Side-chain changes in a minibinder against a Hyphomicrobiales response regulator

The target is a response regulator transcription factor from Hyphomicrobiales, possibly a single domain of it: MAEALRHDRQRRVDDRERKELRLLAESLTPREMDVLRGVARGLLNKQIAYELGITEITVKMHRSSAGRKLKSVSVADMVRKVELLS

The starting design is a 92-residue helical minibinder: PPSLLVARVVARLVKRVAEADGIDADDPEYEDLARFIIKGVLSYVEENGGPAALPDEENLDEWFDEIDPLEDLGEFSEELIDEILDYVRRNQ

The two are predicted to dock like this:
């Protein structure tokens, strides 16, 4: 009984977090999402740039913008958020 | 008003990157790119004692790869950023 109630409460908290994250993600561009997917795979900015056919400077710009939009505080936090959105 | 040297360096970097990446001036990404570069150059100038610290044209691309434009880098007025952006758009 108590174990099931704790599990249910945690699931509702996770669902609220996912909904909030989806609202933030509505402002992401397709290119920003492409860059975030590269980050989640563990690619370096240079590797992301190569795969997308753009400059590393533009990758950095998209990464910075996406991180601000998602309110990300670290690379690990960014990866976690990308996984929640998928 | 912004330093003309700052504005010229920014305009040159935006042109190079936008051309390399096929970002048209009407693309929403163009303004995002320009603002990113503006903040990076302004932060560099502030940290290095003024516009005279900016590299010559031959070294601009390599120098720019060294800028790390984080959101918590110095705060600049929207008026200053907008003035530089206007210069960039007129000088592409």

The site centres on a target helix bearing Ile57, Thr58, Lys60, Met61, His62 and Ser64, and on the preceding loop residues Ile54 and Thr55. All structures and effects on binding are computed, not measured. Each variant is built on the best design so far, called the incumbent.

1. D21L/F64K/E71Y alters the binder in helix 1, helix 4 and a loop. Asp21 lies against the target's Ile54 and Thr55 and hydrogen-bonds to Thr55, including its backbone, and to Thr58. Phe64 rests on the target's Ile57, and Glu71 has no stable contact. Where these changes are made, predicted affinity falls steeply. No reliable binding pose emerges, and the effects of the changes cannot be separated.

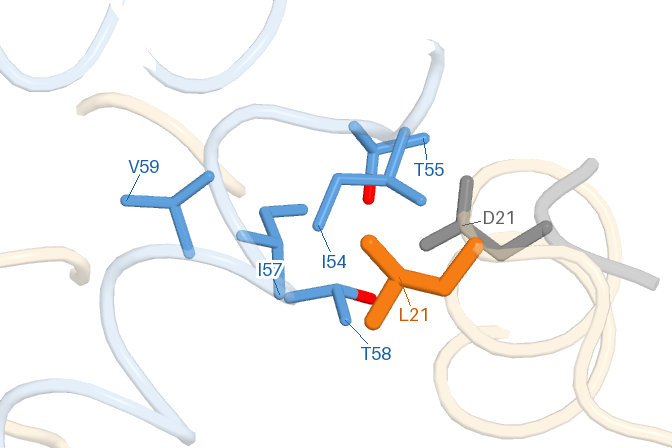
D21L is overlaid on the incumbent's pose near target Ile54, Thr55, Ile57 and Thr58, with the old side chain gray, the new one orange and target residues blue. Here and below, any dashes link polar atoms that lie close in one sampled model; the discussion ignores those that don't recur across predictions.

2. D21L alone replaces the binder aspartate that bonds to the target's Thr55 and Thr58. With the incumbent as the baseline, it greatly lowers predicted affinity, and the binder has no dependable placement. Leucine is similar in size, but its side chain cannot accept hydrogen bonds, which probably leaves the threonine hydroxyls and the backbone without a partner.

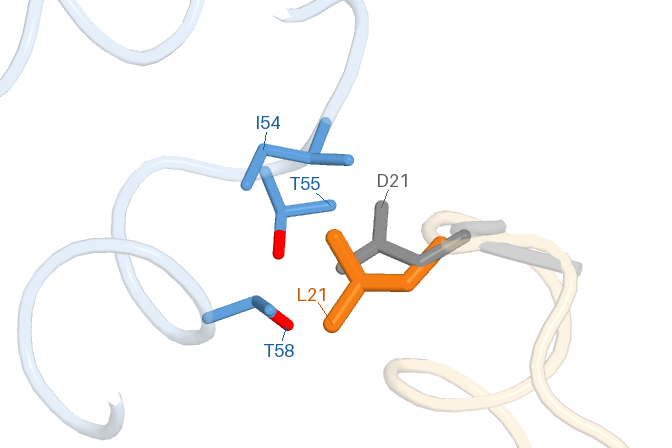
D21L is overlaid on the incumbent's pose beside target Ile54, Thr55 and Thr58.

3. A20V/D21P/F36N changes binder Asp21, its neighbour Ala20, which grazes the target's Thr55, and Phe36 in helix 2, which lies across the target's Lys60, Met61 and Ser64. When these changes are introduced, modelled binding is severely weakened, with no credible pose. Proline may distort helix 1 as well as remove the hydrogen bonds, and asparagine offers little nonpolar surface.

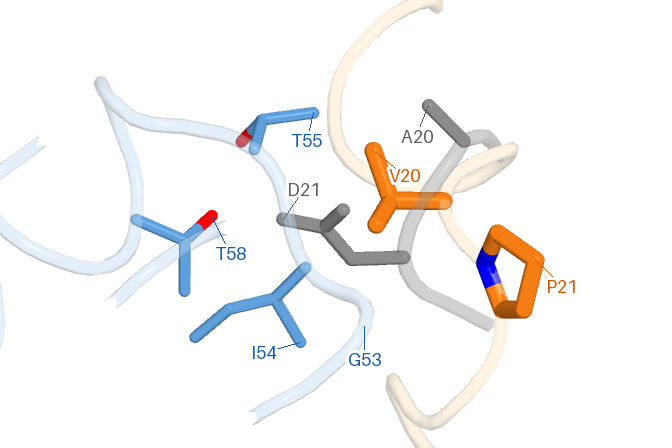
D21P and A20V are overlaid on the incumbent's pose near target Ile54, Thr55 and Thr58.

4. I23Q/F36V changes the binder's loop residue Ile23, which brushes the target's Thr58, and Phe36, whose ring covers Lys60, Met61 and Ser64. This variant is predicted to underperform the incumbent by a wide margin. Its pose is uncertain even with Asp21 intact. Valine may be too short to replace the ring, although Gln23 could also contribute.

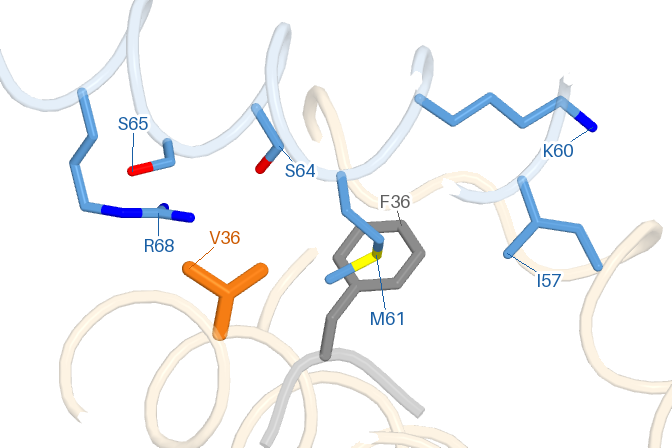
F36V is shown with target Ile57, Lys60, Met61 and Ser64.

5. L33A/I67V/P69S shortens binder Leu33 in helix 2, which lightly touches the target's Thr58 and Met61, and changes two loop residues with no stable contact. This form is expected to grip the target less tightly. Ala33 only grazes Met61, Val67 grazes Lys60, Ser69 stays clear, and binder Phe36 loses its contact with Ser64. Weaker support around the ring is one possible cause.

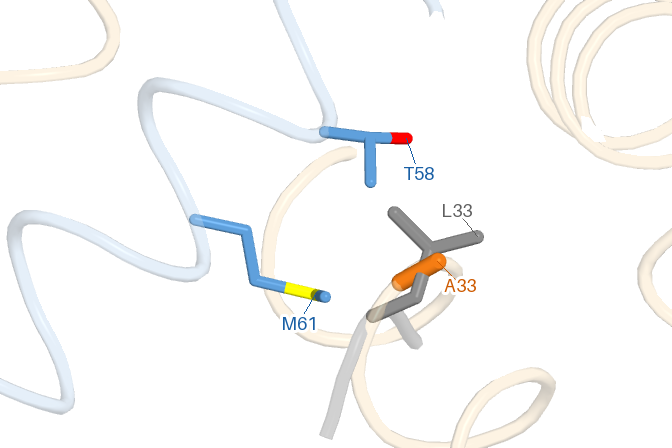
L33A is shown with target Thr58 and Met61.

6. A7Q/A20R changes two alanines in binder helix 1, of which Ala7 has no stable contact and Ala20 grazes the target's Thr55. Should it be adopted, the target is predicted to be held more tightly. Arg20 now lies against Thr55, while Gln7 remains uninvolved. The longer side chain plausibly extends the contact beside Asp21, though neither change is tested alone. This variant becomes the incumbent.

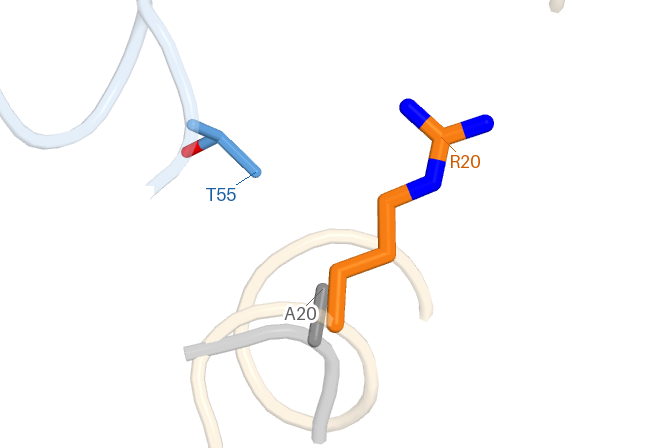
A20R is shown with target Thr55.

7. D21L/F36H/E71K changes binder Asp21 at the target threonines, the non-contacting Glu71, and Phe36, which now reaches the target's Ile57 as well as Lys60, Met61 and Ser64. Where these changes are made, computed affinity drops sharply and no reliable pose is found. D21L did as much alone, so little can be learned about His36 or Lys71.

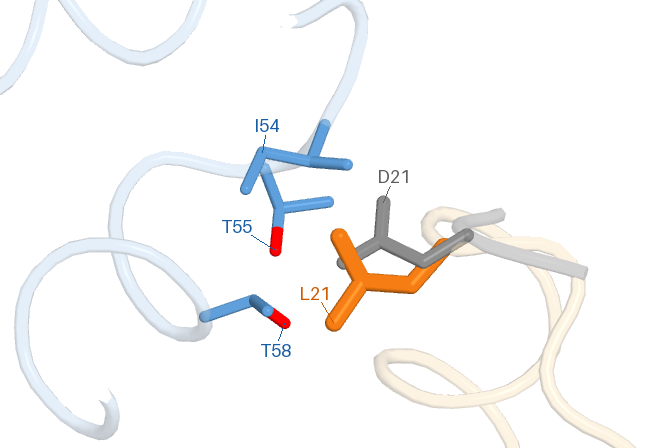
D21L is overlaid on the incumbent's pose with target Ile54, Thr55 and Thr58.

8. V45A/N59A/I67M changes binder Val45 in helix 2 and Asn59 in helix 4, neither in stable contact, and Ile67, which skims the target's Lys60. Relative to the incumbent, it raises predicted affinity. The pose shifts, yet none of the new side chains holds a contact, so direct interactions do not explain the gain. All three changes are carried forward.

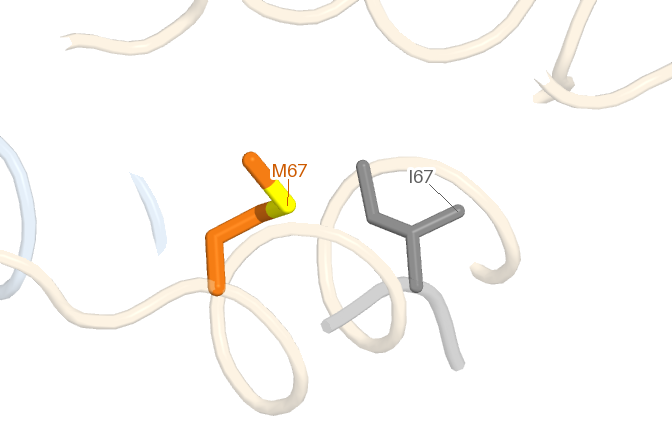
I67M is shown with the old binder overlaid on the new pose and no target residue close enough to draw.

9. P55L replaces a proline in binder helix 3 that has no stable target contact. When it is introduced, modelled binding is improved. Leu55 also stays off the target, but binder Met67 now packs against Lys60, and Pro69 against Lys60 and Arg63. The effect appears indirect, perhaps a local rearrangement that seats the loop after helix 4. This variant becomes the incumbent.

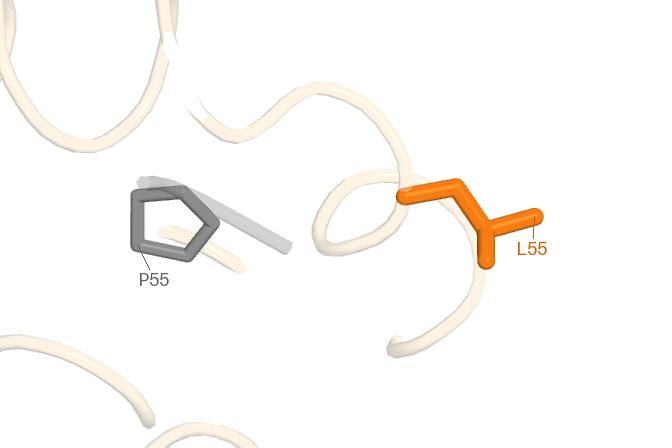
P55L is shown with the old binder overlaid on the new pose and no target residue within drawing range.

10. M67K changes the binder methionine that lies along the target's Lys60 and hydrogen-bonds to it through the backbone. The variant is predicted to bind far more weakly than the incumbent. Lys67 keeps the backbone bond but loses the packing. Methionine probably suits the hydrocarbon stem of Lys60, whereas another lysine brings an unfavourable positive charge.

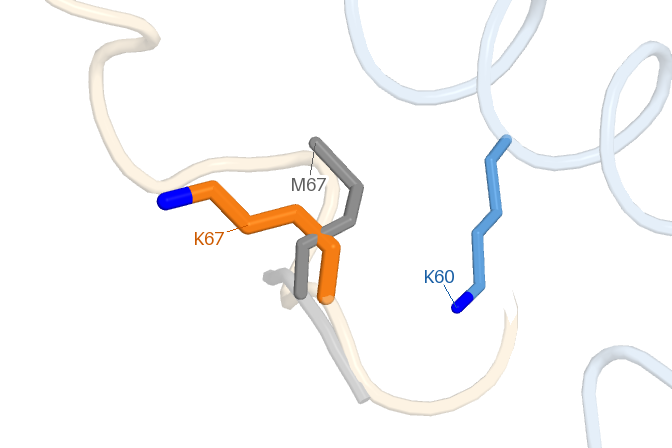
M67K is shown with target Lys60.

11. E29L/F36E alters binder helix 2, where Glu29 contacts the target's Met61 and His62 and hydrogen-bonds to the latter, and Phe36 spans Ile57 to Ser64. This form is expected to grip the target much less tightly. Leu29 keeps the packing without the bond, and Glu36 retains only Met61. The pose shifts, giving new contacts at Ile57 and Thr58 but separating binder Asp32 from Met61 and breaking Phe64's backbone bond to Lys60. A carboxylate likely suits the ring's largely nonpolar site poorly, and the lost His62 bond may add to the cost.

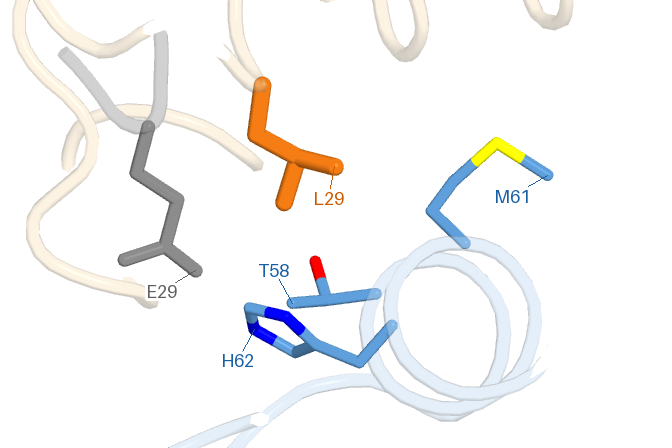
E29L is shown with target Thr58, Met61 and His62.

12. D32E/D65Q changes binder Asp32 in helix 2, which rests on the target's Met61, and Asp65 in helix 4, which sits near the like-charged Glu56 and forms a backbone bond to Lys60. With these changes adopted, the target is predicted to be held about equally tightly. Gln65 keeps its bond and removes the charge pairing. Binder Glu32 keeps Met61 and bonds to Ser65, but approaches the target's own Glu32, while binder Leu33 gains Met61. Gains and costs may cancel, and the incumbent stays.

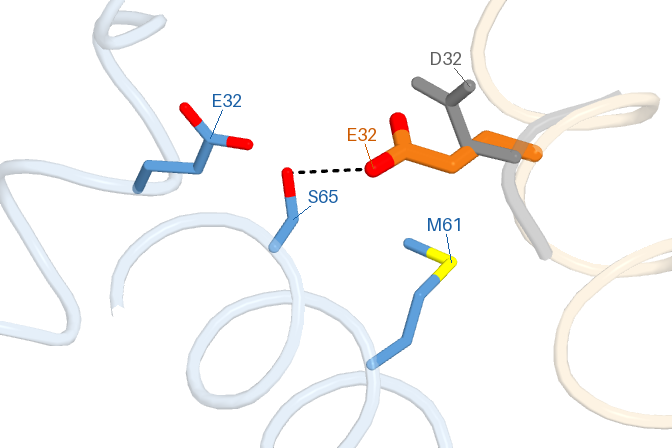
D32E is shown with target Glu32, Met61 and Ser65.

13. D32Q/L70V changes binder Asp32, on the target's Met61, and the loop residue Leu70, which nestles against Val73, Ser74 and Met78. Where these changes are made, predicted affinity falls markedly. Gln32 keeps Met61 and bonds to the target's Glu32 and Ser65, but Val70 only brushes Arg63 and Met78, and binder Met67 loses its packing on Lys60. The shorter valine is the likelier cause, since it seems unable to reach into the nonpolar patch.

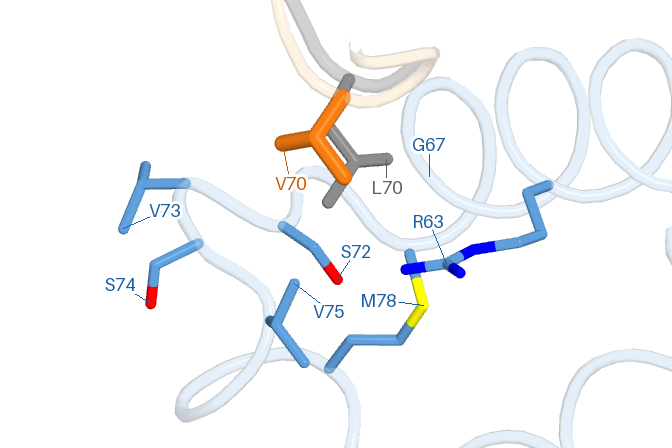
L70V is shown with target Arg63, Val73, Ser74 and Met78.

14. M67F puts an aromatic ring in place of the binder methionine lying along the target's Lys60. Against the incumbent, it lowers computed affinity. The backbone bond survives and the packing is lost, as with lysine, although the penalty is smaller. Nonpolar character alone seems insufficient, and methionine's flexibility may matter.

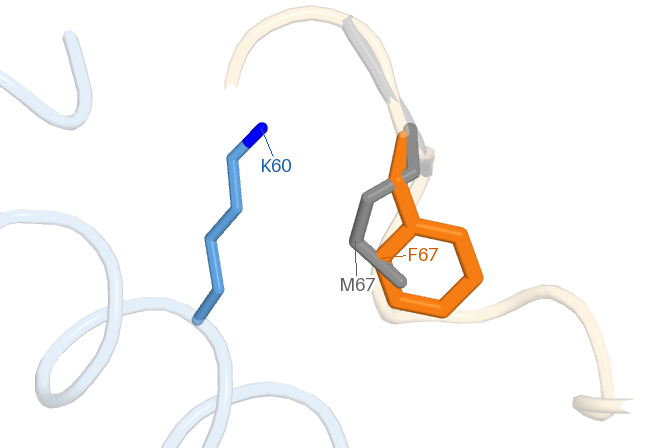
M67F is shown with target Lys60.

15. D21S/F64E/L70K changes binder Asp21 at the target threonines, Phe64 on Ile57 with its backbone bond to Lys60, and Leu70 on Val73, Ser74 and Met78. When these changes are introduced, modelled binding is greatly weakened. Ser21 preserves the bonds to Thr55 and Thr58, but Glu64 merely grazes Ile57 and Lys70 has no stable contact. Binder Glu29 also loses its His62 bond, and Asp32 and Met67 lose their packing. The charges placed at nonpolar contacts look more responsible than the serine.

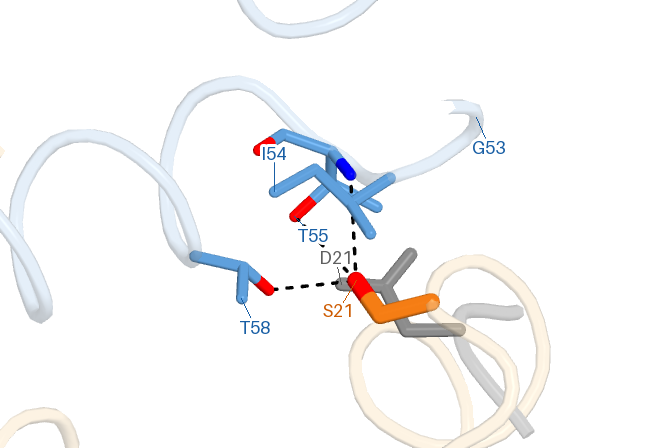
D21S is shown with target Ile54, Thr55 and Thr58.

16. D21Q/E29L/F36M changes the binder residues that bond to the target's Thr55 and Thr58, bond to His62, and cover Ile57 to Ser64, respectively. The variant is predicted to fall far short of the incumbent, and it has no trustworthy pose. Glutamine can form hydrogen bonds but may be too long for this position, although the other changes could equally account for the result.

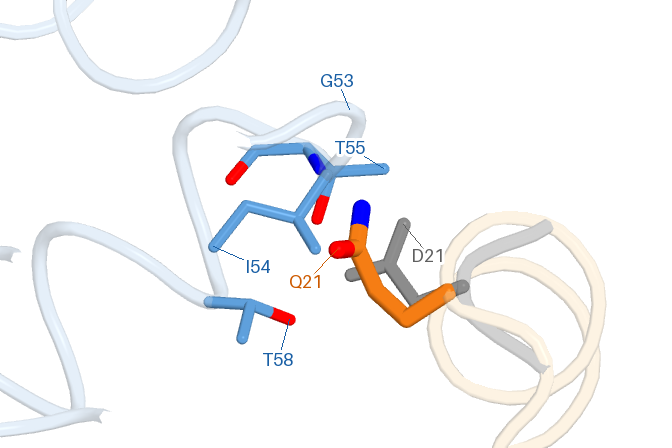
D21Q is overlaid on the incumbent's pose near target Ile54, Thr55 and Thr58.

17. P69Y replaces the binder loop proline that fits against the target's Lys60, Arg63 and Ser64 and forms a backbone bond to Ser64. This form is expected to hold the target far less tightly. Tyr69 retains only Arg63, while binder Met67 loses its packing on Lys60 and Leu70 loses Met78. The compact, rigid proline probably sets a loop shape that positions its neighbours.

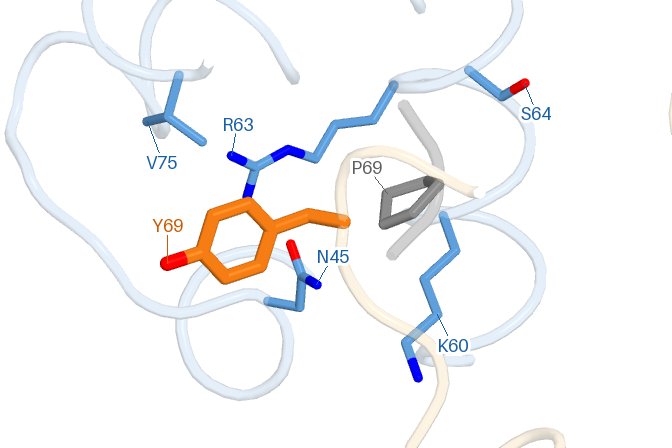
P69Y is shown with target Lys60, Arg63 and Ser64.

The best design is variant 9, which carries A7Q/A20R/V45A/P55L/N59A/I67M. It has a confidently modelled interface and is predicted to bind far better than the start: PPSLLVQRVVARLVKRVAERDGIDADDPEYEDLARFIIKGVLSYAEENGGPAALLDEEALDEWFDEMDPLEDLGEFSEELIDEILDYVRRNQ

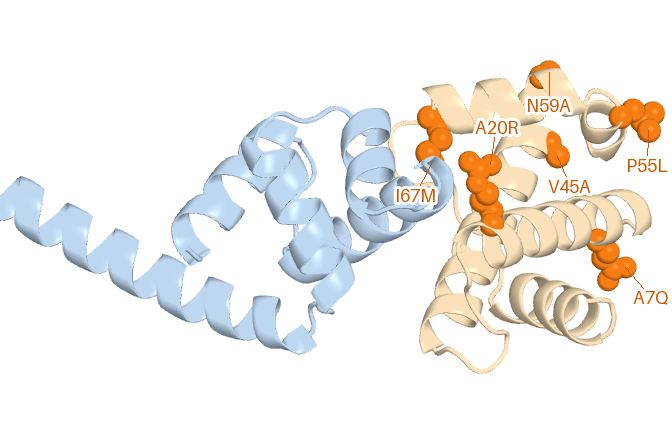
The final complex is shown with the target pale blue, the binder pale orange and the side chains that differ from the start as orange spheres.

At the target's Thr55 and Thr58, the predictions favor a short hydrogen-bonding side chain at binder position 21, with aspartate the best supported and Arg20 alongside. Along the target helix they favor nonpolar cover, with binder Leu13, Val17, Ile37 and Phe64 on Ile57, and Phe36 spanning Ile57, Lys60, Met61 and Ser64. Every variant lacking Phe36 fares much worse, although it is never changed alone. At the edge, binder Glu29 bonds to His62, and positions 32 and 65 appear to tolerate some polar substitutions.

In the binder loop, the predictions favor flexible Met67 along the target's Lys60, compact Pro69 at Arg63 and Ser64, and Leu70 reaching Val73, Ser74 and Met78. Residues away from the interface, such as Leu55, can help indirectly. The changes to avoid are leucine at 21, lysine or an aromatic ring at 67, a bulky residue at 69 and, on the less direct evidence of combined changes, smaller or charged side chains at 36, 64 and 70.